Interviewer: How does an antibody grip a surface where lysine and arginine lie among hydrophobic side chains, given that covering a charge strips away its water? That is the problem on this YafO family toxin, from a type II toxin-antitoxin system of Providencia.

The target is: MPIVTITPRYKDNGVYRKYAAKLSAALNGSSLSGYVGKFADFRNSAIARQSFIEKVHIKTPNEKPWDGETRQAVRVSDNFLVFCKHCMYANIQSLIIKRY

The starting antibody Fv is: VH: QVQLVQSGAEVKKPGASVKVSCKASGYTFTDDILHWVRQAPGQGLEWMGETDLLVGETTYNEKFKGKATMTRDTSTSTAYMELSSLRSEDTAVYYCTIDEGFDAALAYWGQGTLVTVSS VL: DIVMTQTPLSLSVTPGQPASISCRSSQSLLDDFGDNLLEWYLQKPGQSPKLLIYKASNRFSGVPDRFSGSGSGTDFTLKISRVEAEDVGVYYCFQDLLDPFTFGQGTKLEIK

Computed backbone of the complex, before any changes:
Amino acid sequence: MPIVTITPRYKDNGVYRKYAAKLSAALNGSSLSGYVGKFADFRNSAIARQSFIEKVHIKTPNEKPWDGETRQAVRVSDNFLVFCKHCMYANIQSLIIKRY
Amino acid sequence: QVQLVQSGAEVKKPGASVKVSCKASGYTFTDDILHWVRQAPGQGLEWMGETDLLVGETTYNEKFKGKATMTRDTSTSTAYMELSSLRSEDTAVYYCTIDEGFDAALAYWGQGTLVTVSS
Amino acid sequence: DIVMTQTPLSLSVTPGQPASISCRSSQSLLDDFGDNLLEWYLQKPGQSPKLLIYKASNRFSGVPDRFSGSGSGTDFTLKISRVEAEDVGVYYCFQDLLDPFTFGQGTKLEIK
């Protein structure tokens, strides 16, 4: 079960901390937040795979969360939390947010 | 519809500890964040920390690390804050308050619990 | 820590007149989603704080429309278009962008 951490740039950021807690619950299979969706990877980026970079679909703070009855595997969005998962760590790096 | 009901006022001697409870009625704990805020007599508001009610993880204001321990019990929809090694400077009203989802707005407040530390 | 500075710290207003409270943060409160993570609270005498404005300019449910928030980045203002007797209390700004989350010192509003 990976230990979730946050890159130094965002370590004190309240939104990133909220996503960190929700990512931790999703990765250990204990609880699924309505703001966390399907896990995905960067299938078309060899650099991302060599660097262990993954992503997870998210709902942003201003969006309605997924219904608790919606299975994680079908929770898709245009917005992502990007993290590096290696050994016993999942390190949150950034967000990818669809612009306008 | 969310109501936060806190435990009653406490009078303690220096060196003791106190555990303040905050029960959420009208709903079950969800994705919400529960915060603790203190207000010393005649002073302003001070954020002490937060507990993610879904996962149980807590973030403390560094000023209160080692002084406060924040926990929650999902089966009873109750959050707790324990203050250890009480000193007279810990005399304050302690509020619990809920931040719904990611709105980052402290929308629902408990009535406050006065903790008085005196010899 | 982000320091939140309110001005004035005390305000005495004739009923029916406007009031304005300023809050300045030591760094920008703008998040990655384009929101300013700044809230305004009113604590009436003997009561718990109540949320008035969130994300700088959004009125919380049930808050009268005479209250409005504005500002961006580091400078924020709460305005009351016509002060009423029930508006007496202490007003706090609050940032929840960066830990530790911090309140301003408070502005006490009284009726003349």

Designer: Every structure and outcome here is computed, and none reflects a measured affinity. Numbering runs sequentially along each chain. Antibody residues are marked heavy-chain or light-chain, and the rest belong to the target.

Interviewer: Heavy-chain F102 rests against target K18, Y19, K22, Y35 and P61, while light-chain D32 has no steady partner. What does heavy-chain F102W + light-chain D32N do?

Designer: The modelled interface deteriorates sharply, with no reliable binding pose. The larger indole may not fit, though the lost light-chain charge could also matter.

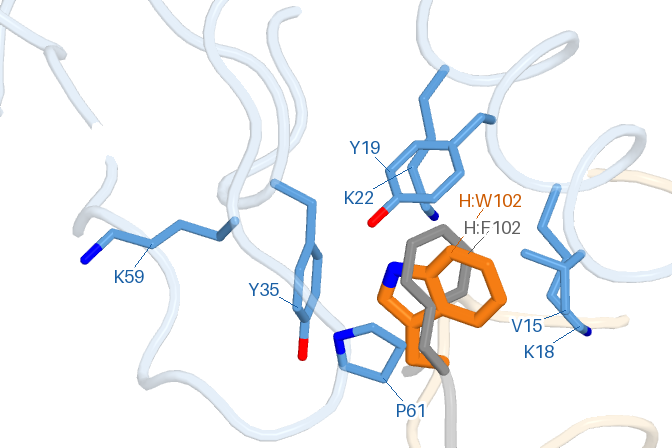
Heavy-chain F102W is shown with the old side chain gray, the new one orange, and target residues, including Y19 and Y35, blue. These views use one predicted model apiece and draw its polar contacts as dashes; a bond that most other predictions lack is treated as absent in the text.

Interviewer: And heavy-chain E50P + F102W? That glutamate only grazes target R17.

Designer: The modelled interface deteriorates, and the docking is uncertain. Proline could distort the backbone, but its effect cannot be separated from the tryptophan's.

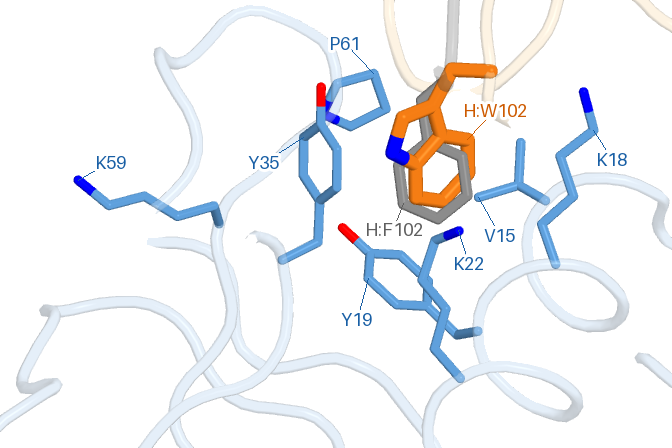
Heavy-chain F102W appears among target K18, Y19, K22, Y35 and P61.

Interviewer: Heavy-chain G101 just brushes target K18. What about heavy-chain G101W + light-chain D32Y?

Designer: This variant's modelled interface deteriorates, leaving no dependable contacts to read. The loop may need glycine's smallness or flexibility, although either new ring could be responsible.

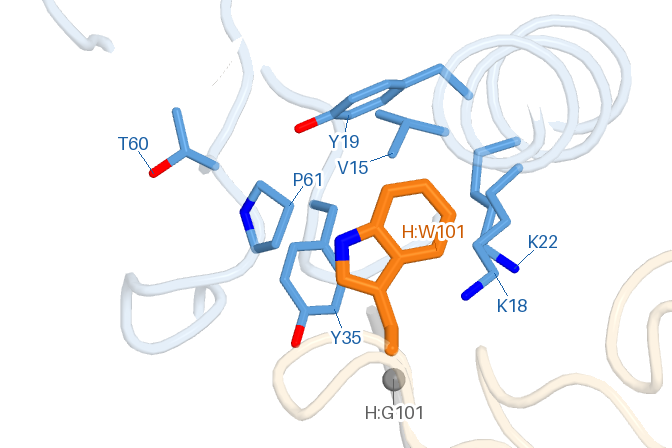
Heavy-chain G101W is drawn with target V15, K18, Y19 and P61.

Interviewer: Suppose heavy-chain E50R alone reverses the charge beside target R17.

Designer: Then the modelled interface deteriorates severely. No pose is trustworthy, but a long, positive side chain beside another arginine plausibly brings crowding and repulsion.

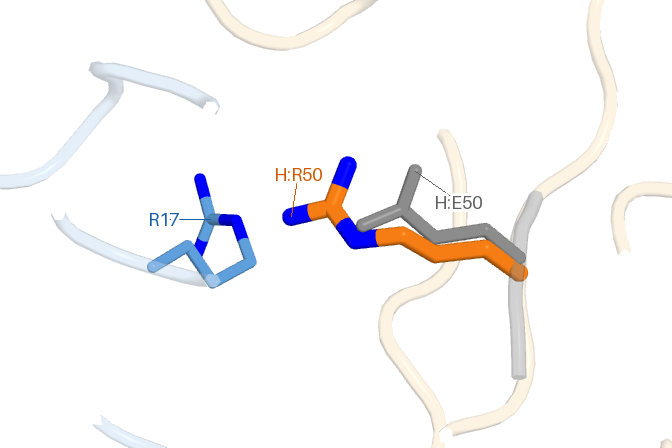
Heavy-chain E50R is overlaid on the parent's pose beside target R17.

Interviewer: Heavy-chain F102Y adds just a hydroxyl to the ring touching target Y19 and Y35. What happens?

Designer: The modelled interface deteriorates greatly, with no settled placement. My inference is that the pocket lacks either room or a hydrogen-bond partner for that hydroxyl.

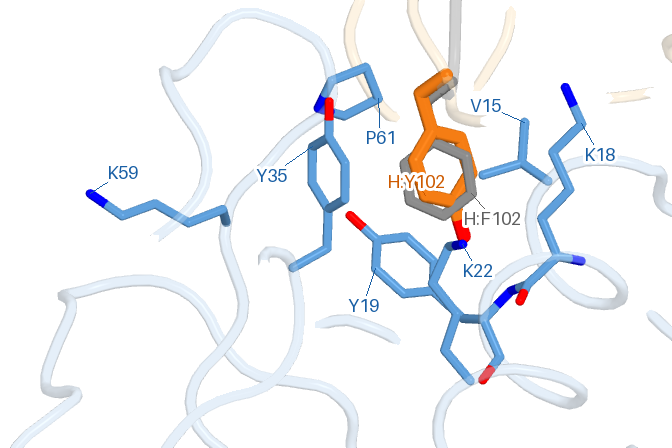
Heavy-chain F102Y is shown with target K18, Y19, K22, Y35 and P61.

Interviewer: Heavy-chain F102D + D103I changes that ring and its neighbor, which scarcely reaches target P61. How does it fare?

Designer: There is a large deterioration in the modelled interface, and no credible pose. Burying a carboxylate in place of a phenyl ring is probably costly even near lysines, though the isoleucine may contribute.

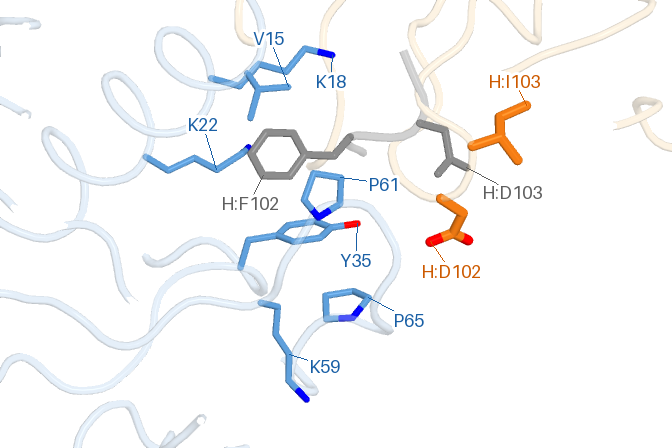
Heavy-chain F102D + D103I is overlaid on the parent's pose near target K18, K22, Y35 and P61.

Interviewer: Heavy-chain D31 forms a salt bridge with target K22. What follows from heavy-chain D31N?

Designer: The modelled interface is essentially unchanged, so the parent stays. Asparagine still leans on K22, while heavy-chain I33 and D52 lose their packing against target K18 and A21, respectively. The salt bridge seems to add little, perhaps because water competes for both charges.

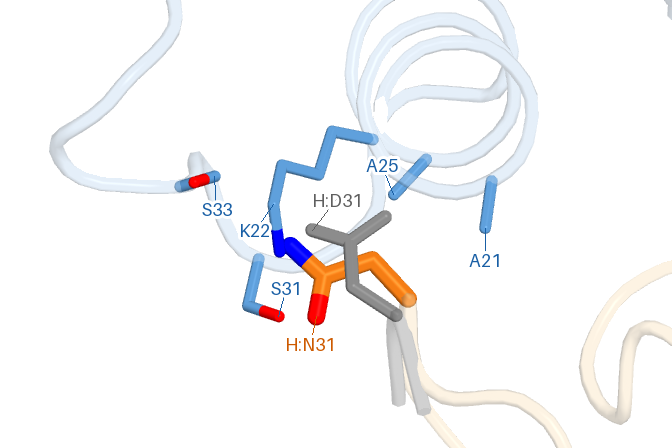
Heavy-chain D31N is shown near target K22 and S33, with the parent overlaid on the variant's pose.

Interviewer: Heavy-chain L54 skims target S31, and light-chain F33 nestles against target V15, T60, P61, L95 and I97. What of heavy-chain L54F + light-chain F33Y?

Designer: The modelled interface deteriorates steeply, and the antibody has no clear placement. That largely nonpolar patch may disfavor a hydroxyl, or the new heavy-chain ring may be too bulky.

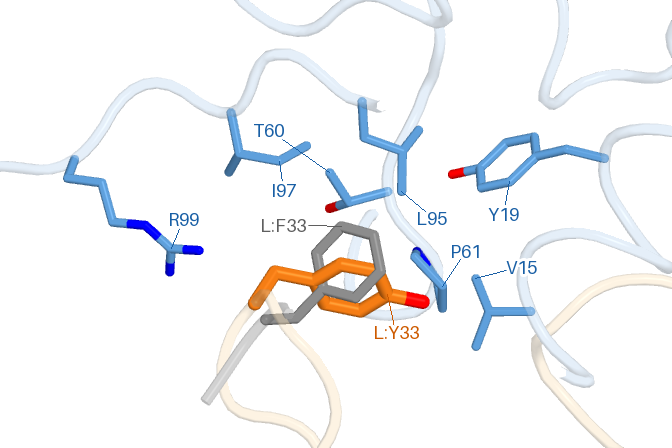
Light-chain F33Y appears with target V15, T60, P61, L95 and I97.

Interviewer: Light-chain F101 lies against target G14. What does light-chain F101V give?

Designer: A much deteriorated modelled interface, without a convincing pose. Glycine leaves the helix backbone exposed for a ring to cover, and valine is probably too short to reach it.

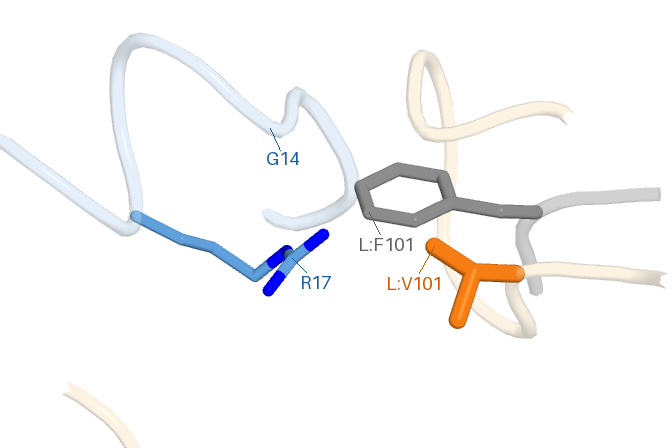
Light-chain F101V is drawn beside target G14 and R17.

Interviewer: And heavy-chain L54A, trimming the leucine that skims target S31?

Designer: The modelled interface improves, and this variant becomes the parent. Alanine meets target A25, heavy-chain D52 gains a hydrogen bond to target S24, and heavy-chain E57 reaches target I3. The smaller side chain likely lets the loop settle against the helix.

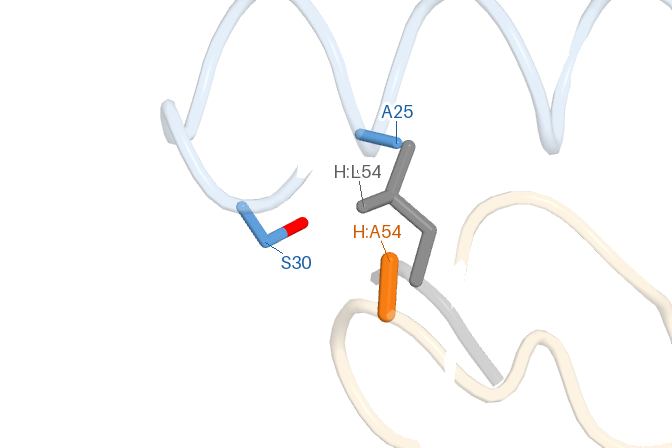
Heavy-chain L54A is shown near target A25 and S30, with the earlier antibody overlaid on the variant's pose.

Interviewer: In this parent, heavy-chain E50 makes a salt bridge with target R17. What about heavy-chain E50W?

Designer: The modelled interface deteriorates drastically, and no reliable pose emerges. Tryptophan, like arginine, removes the acid and adds bulk, so either change could explain it.

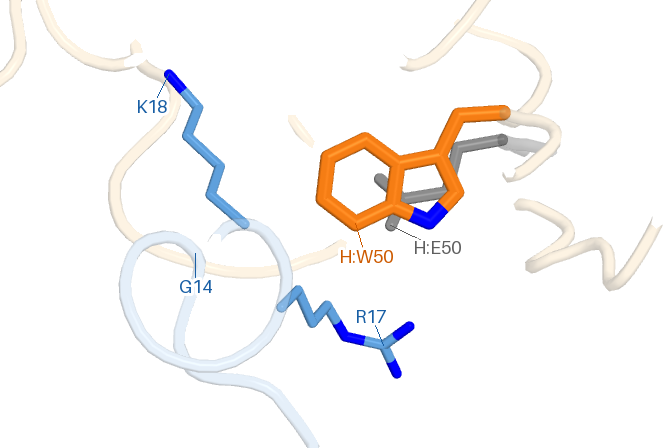
Heavy-chain E50W appears with target G14, R17 and K18.

Interviewer: Light-chain D99 also pairs with target R17, and it makes a backbone hydrogen bond with target D12 despite their like charges. How does light-chain D99Y do?

Designer: Its modelled interface deteriorates markedly, with the docking unresolved. Any relief from repulsion is presumably outweighed by losing the salt bridge or accommodating a ring.

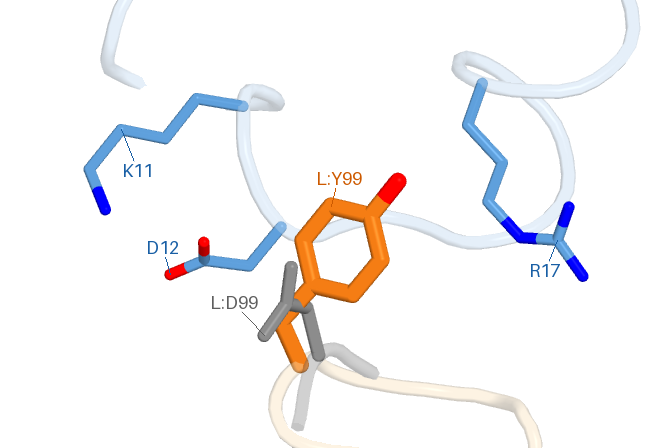
Light-chain D99Y is drawn with target K11, D12 and R17.

Interviewer: Heavy-chain D99E + F102A lengthens an acid paired with target K18 and removes the ring beside Y19 and Y35. The result?

Designer: The modelled interface deteriorates heavily, and the new contacts are uncertain. An emptied pocket is a likely cause, but neither mutation is isolated.

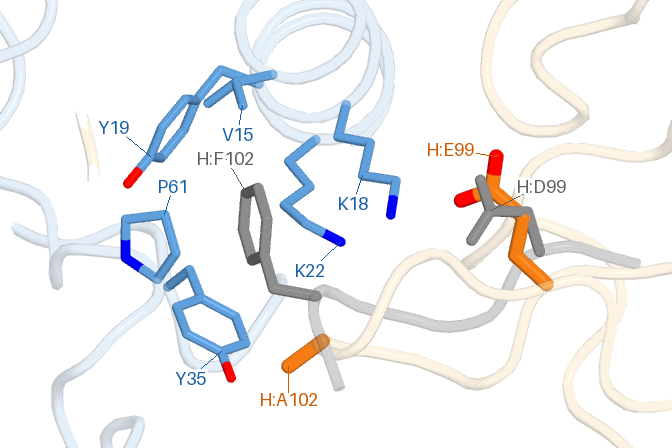
Heavy-chain D99E + F102A is overlaid on the parent's pose near target K18, Y19 and Y35.

Interviewer: Heavy-chain D31 now has a hydrogen bond to target S33 besides its bridge to K22. What does heavy-chain D31E change?

Designer: The modelled interface holds about level, and the mutation is not kept. Glutamate gives up K22, hydrogen-bonds to target S31 and touches S33. Several polar arrangements seem to serve equally here.

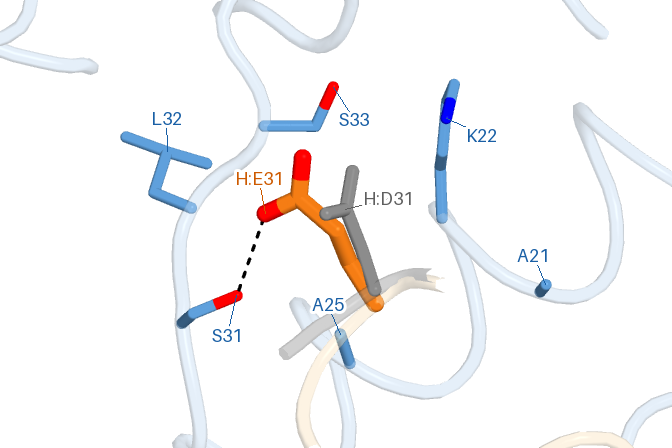
Heavy-chain D31E is shown with target K22, S31 and S33.

Interviewer: Heavy-chain F102I + light-chain D99E keeps a hydrophobe at the position facing target Y19 and an acid at the one facing R17. How does that turn out?

Designer: The modelled interface deteriorates sharply, with no dependable pose. Shape and reach apparently matter at one or both positions, even when the chemical class is preserved.

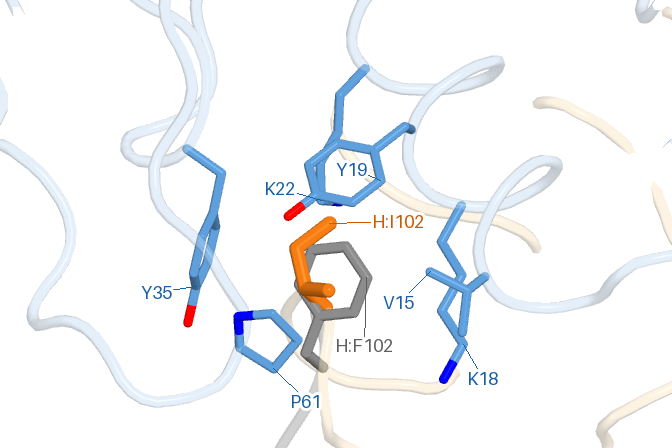
Heavy-chain F102I appears among target K18, Y19, K22, Y35 and P61.

Interviewer: Heavy-chain T59 touches target R17, and light-chain D35 lightly contacts target P61 and N62. What about heavy-chain T59Y + light-chain D35N?

Designer: Together they improve the modelled interface, and both enter the parent. Tyrosine lies against target K11 and R17, and asparagine hydrogen-bonds to N62, though heavy-chain E57 leaves target I3. The gain could come from the ring covering long basic side chains, from the amide's bond, or from both.

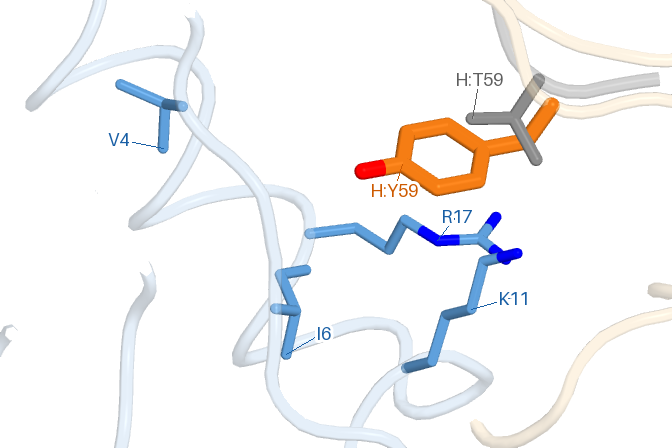
Heavy-chain T59Y is drawn with target V4, I6, K11 and R17.

Interviewer: Heavy-chain D52 touches target A21 and bonds to S24, while light-chain D96 has a salt bridge to target K18. What comes of heavy-chain D52W + light-chain D96N?

Designer: The modelled interface improves, so both are kept. Tryptophan spreads across target V4, A20, A21 and S24, the asparagine only grazes G14, and heavy-chain F102 picks up target V15. K18 loses its bridges to both light-chain D96 and heavy-chain D99. Covering small, mostly nonpolar residues with an indole may compensate, though burying less charge could also help.

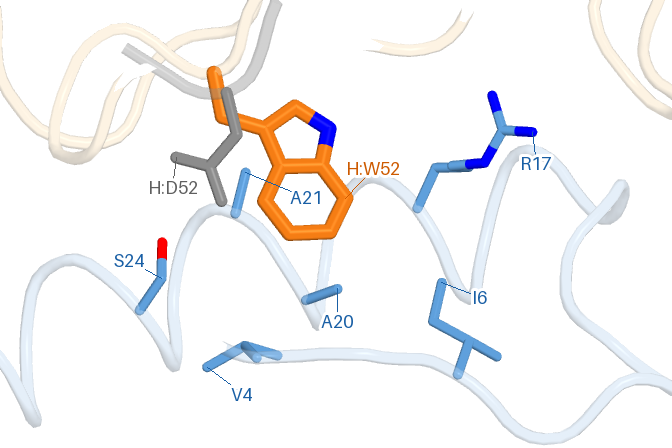
Heavy-chain D52W is shown with target V4, A20, A21 and S24.

Interviewer: Which design is best overall?

Designer: That last variant, carrying heavy-chain D52W + L54A + T59Y and light-chain D35N + D96N. Its modelled interface is confidently predicted and greatly improved over the start.

Its sequence is: VH: QVQLVQSGAEVKKPGASVKVSCKASGYTFTDDILHWVRQAPGQGLEWMGETWLAVGETYYNEKFKGKATMTRDTSTSTAYMELSSLRSEDTAVYYCTIDEGFDAALAYWGQGTLVTVSS VL: DIVMTQTPLSLSVTPGQPASISCRSSQSLLDDFGNNLLEWYLQKPGQSPKLLIYKASNRFSGVPDRFSGSGSGTDFTLKISRVEAEDVGVYYCFQNLLDPFTFGQGTKLEIK

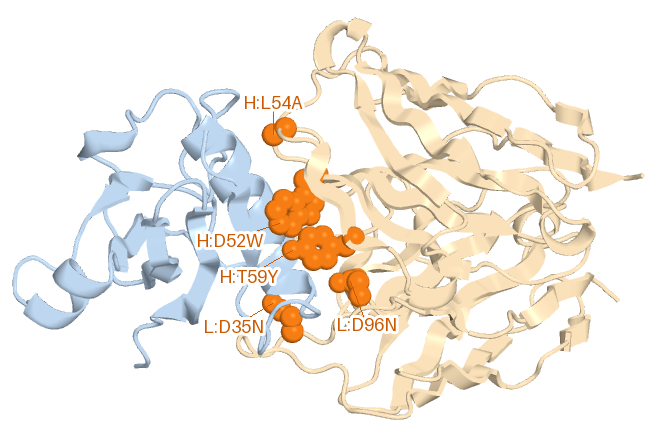
The whole final complex shows the target pale blue and the antibody pale orange, with side chains that differ from the start as orange spheres.

Interviewer: So what does this target want from a binder?

Designer: The predictions favor phenylalanine at heavy-chain 102, among target K18, Y19, K22, Y35 and P61, and at light-chain 101, over G14. Light-chain F33 covers the V15, L95 and I97 patch, though it is never changed alone. Target R17 is best served by the acids heavy-chain E50 and light-chain D99, whereas salt bridges to K18 and K22 appear dispensable.

Around that core, they favor a small residue at heavy-chain 54. With evidence only from paired mutations, they also favor aromatics at heavy-chain 52 and 59 and neutral amides at light-chain 35 and 96. Heavy-chain 31 tolerates either acid or asparagine. They argue against adding even a hydroxyl to heavy-chain F102, shrinking light-chain F101, or replacing R17's acidic partners with bulky or positive side chains.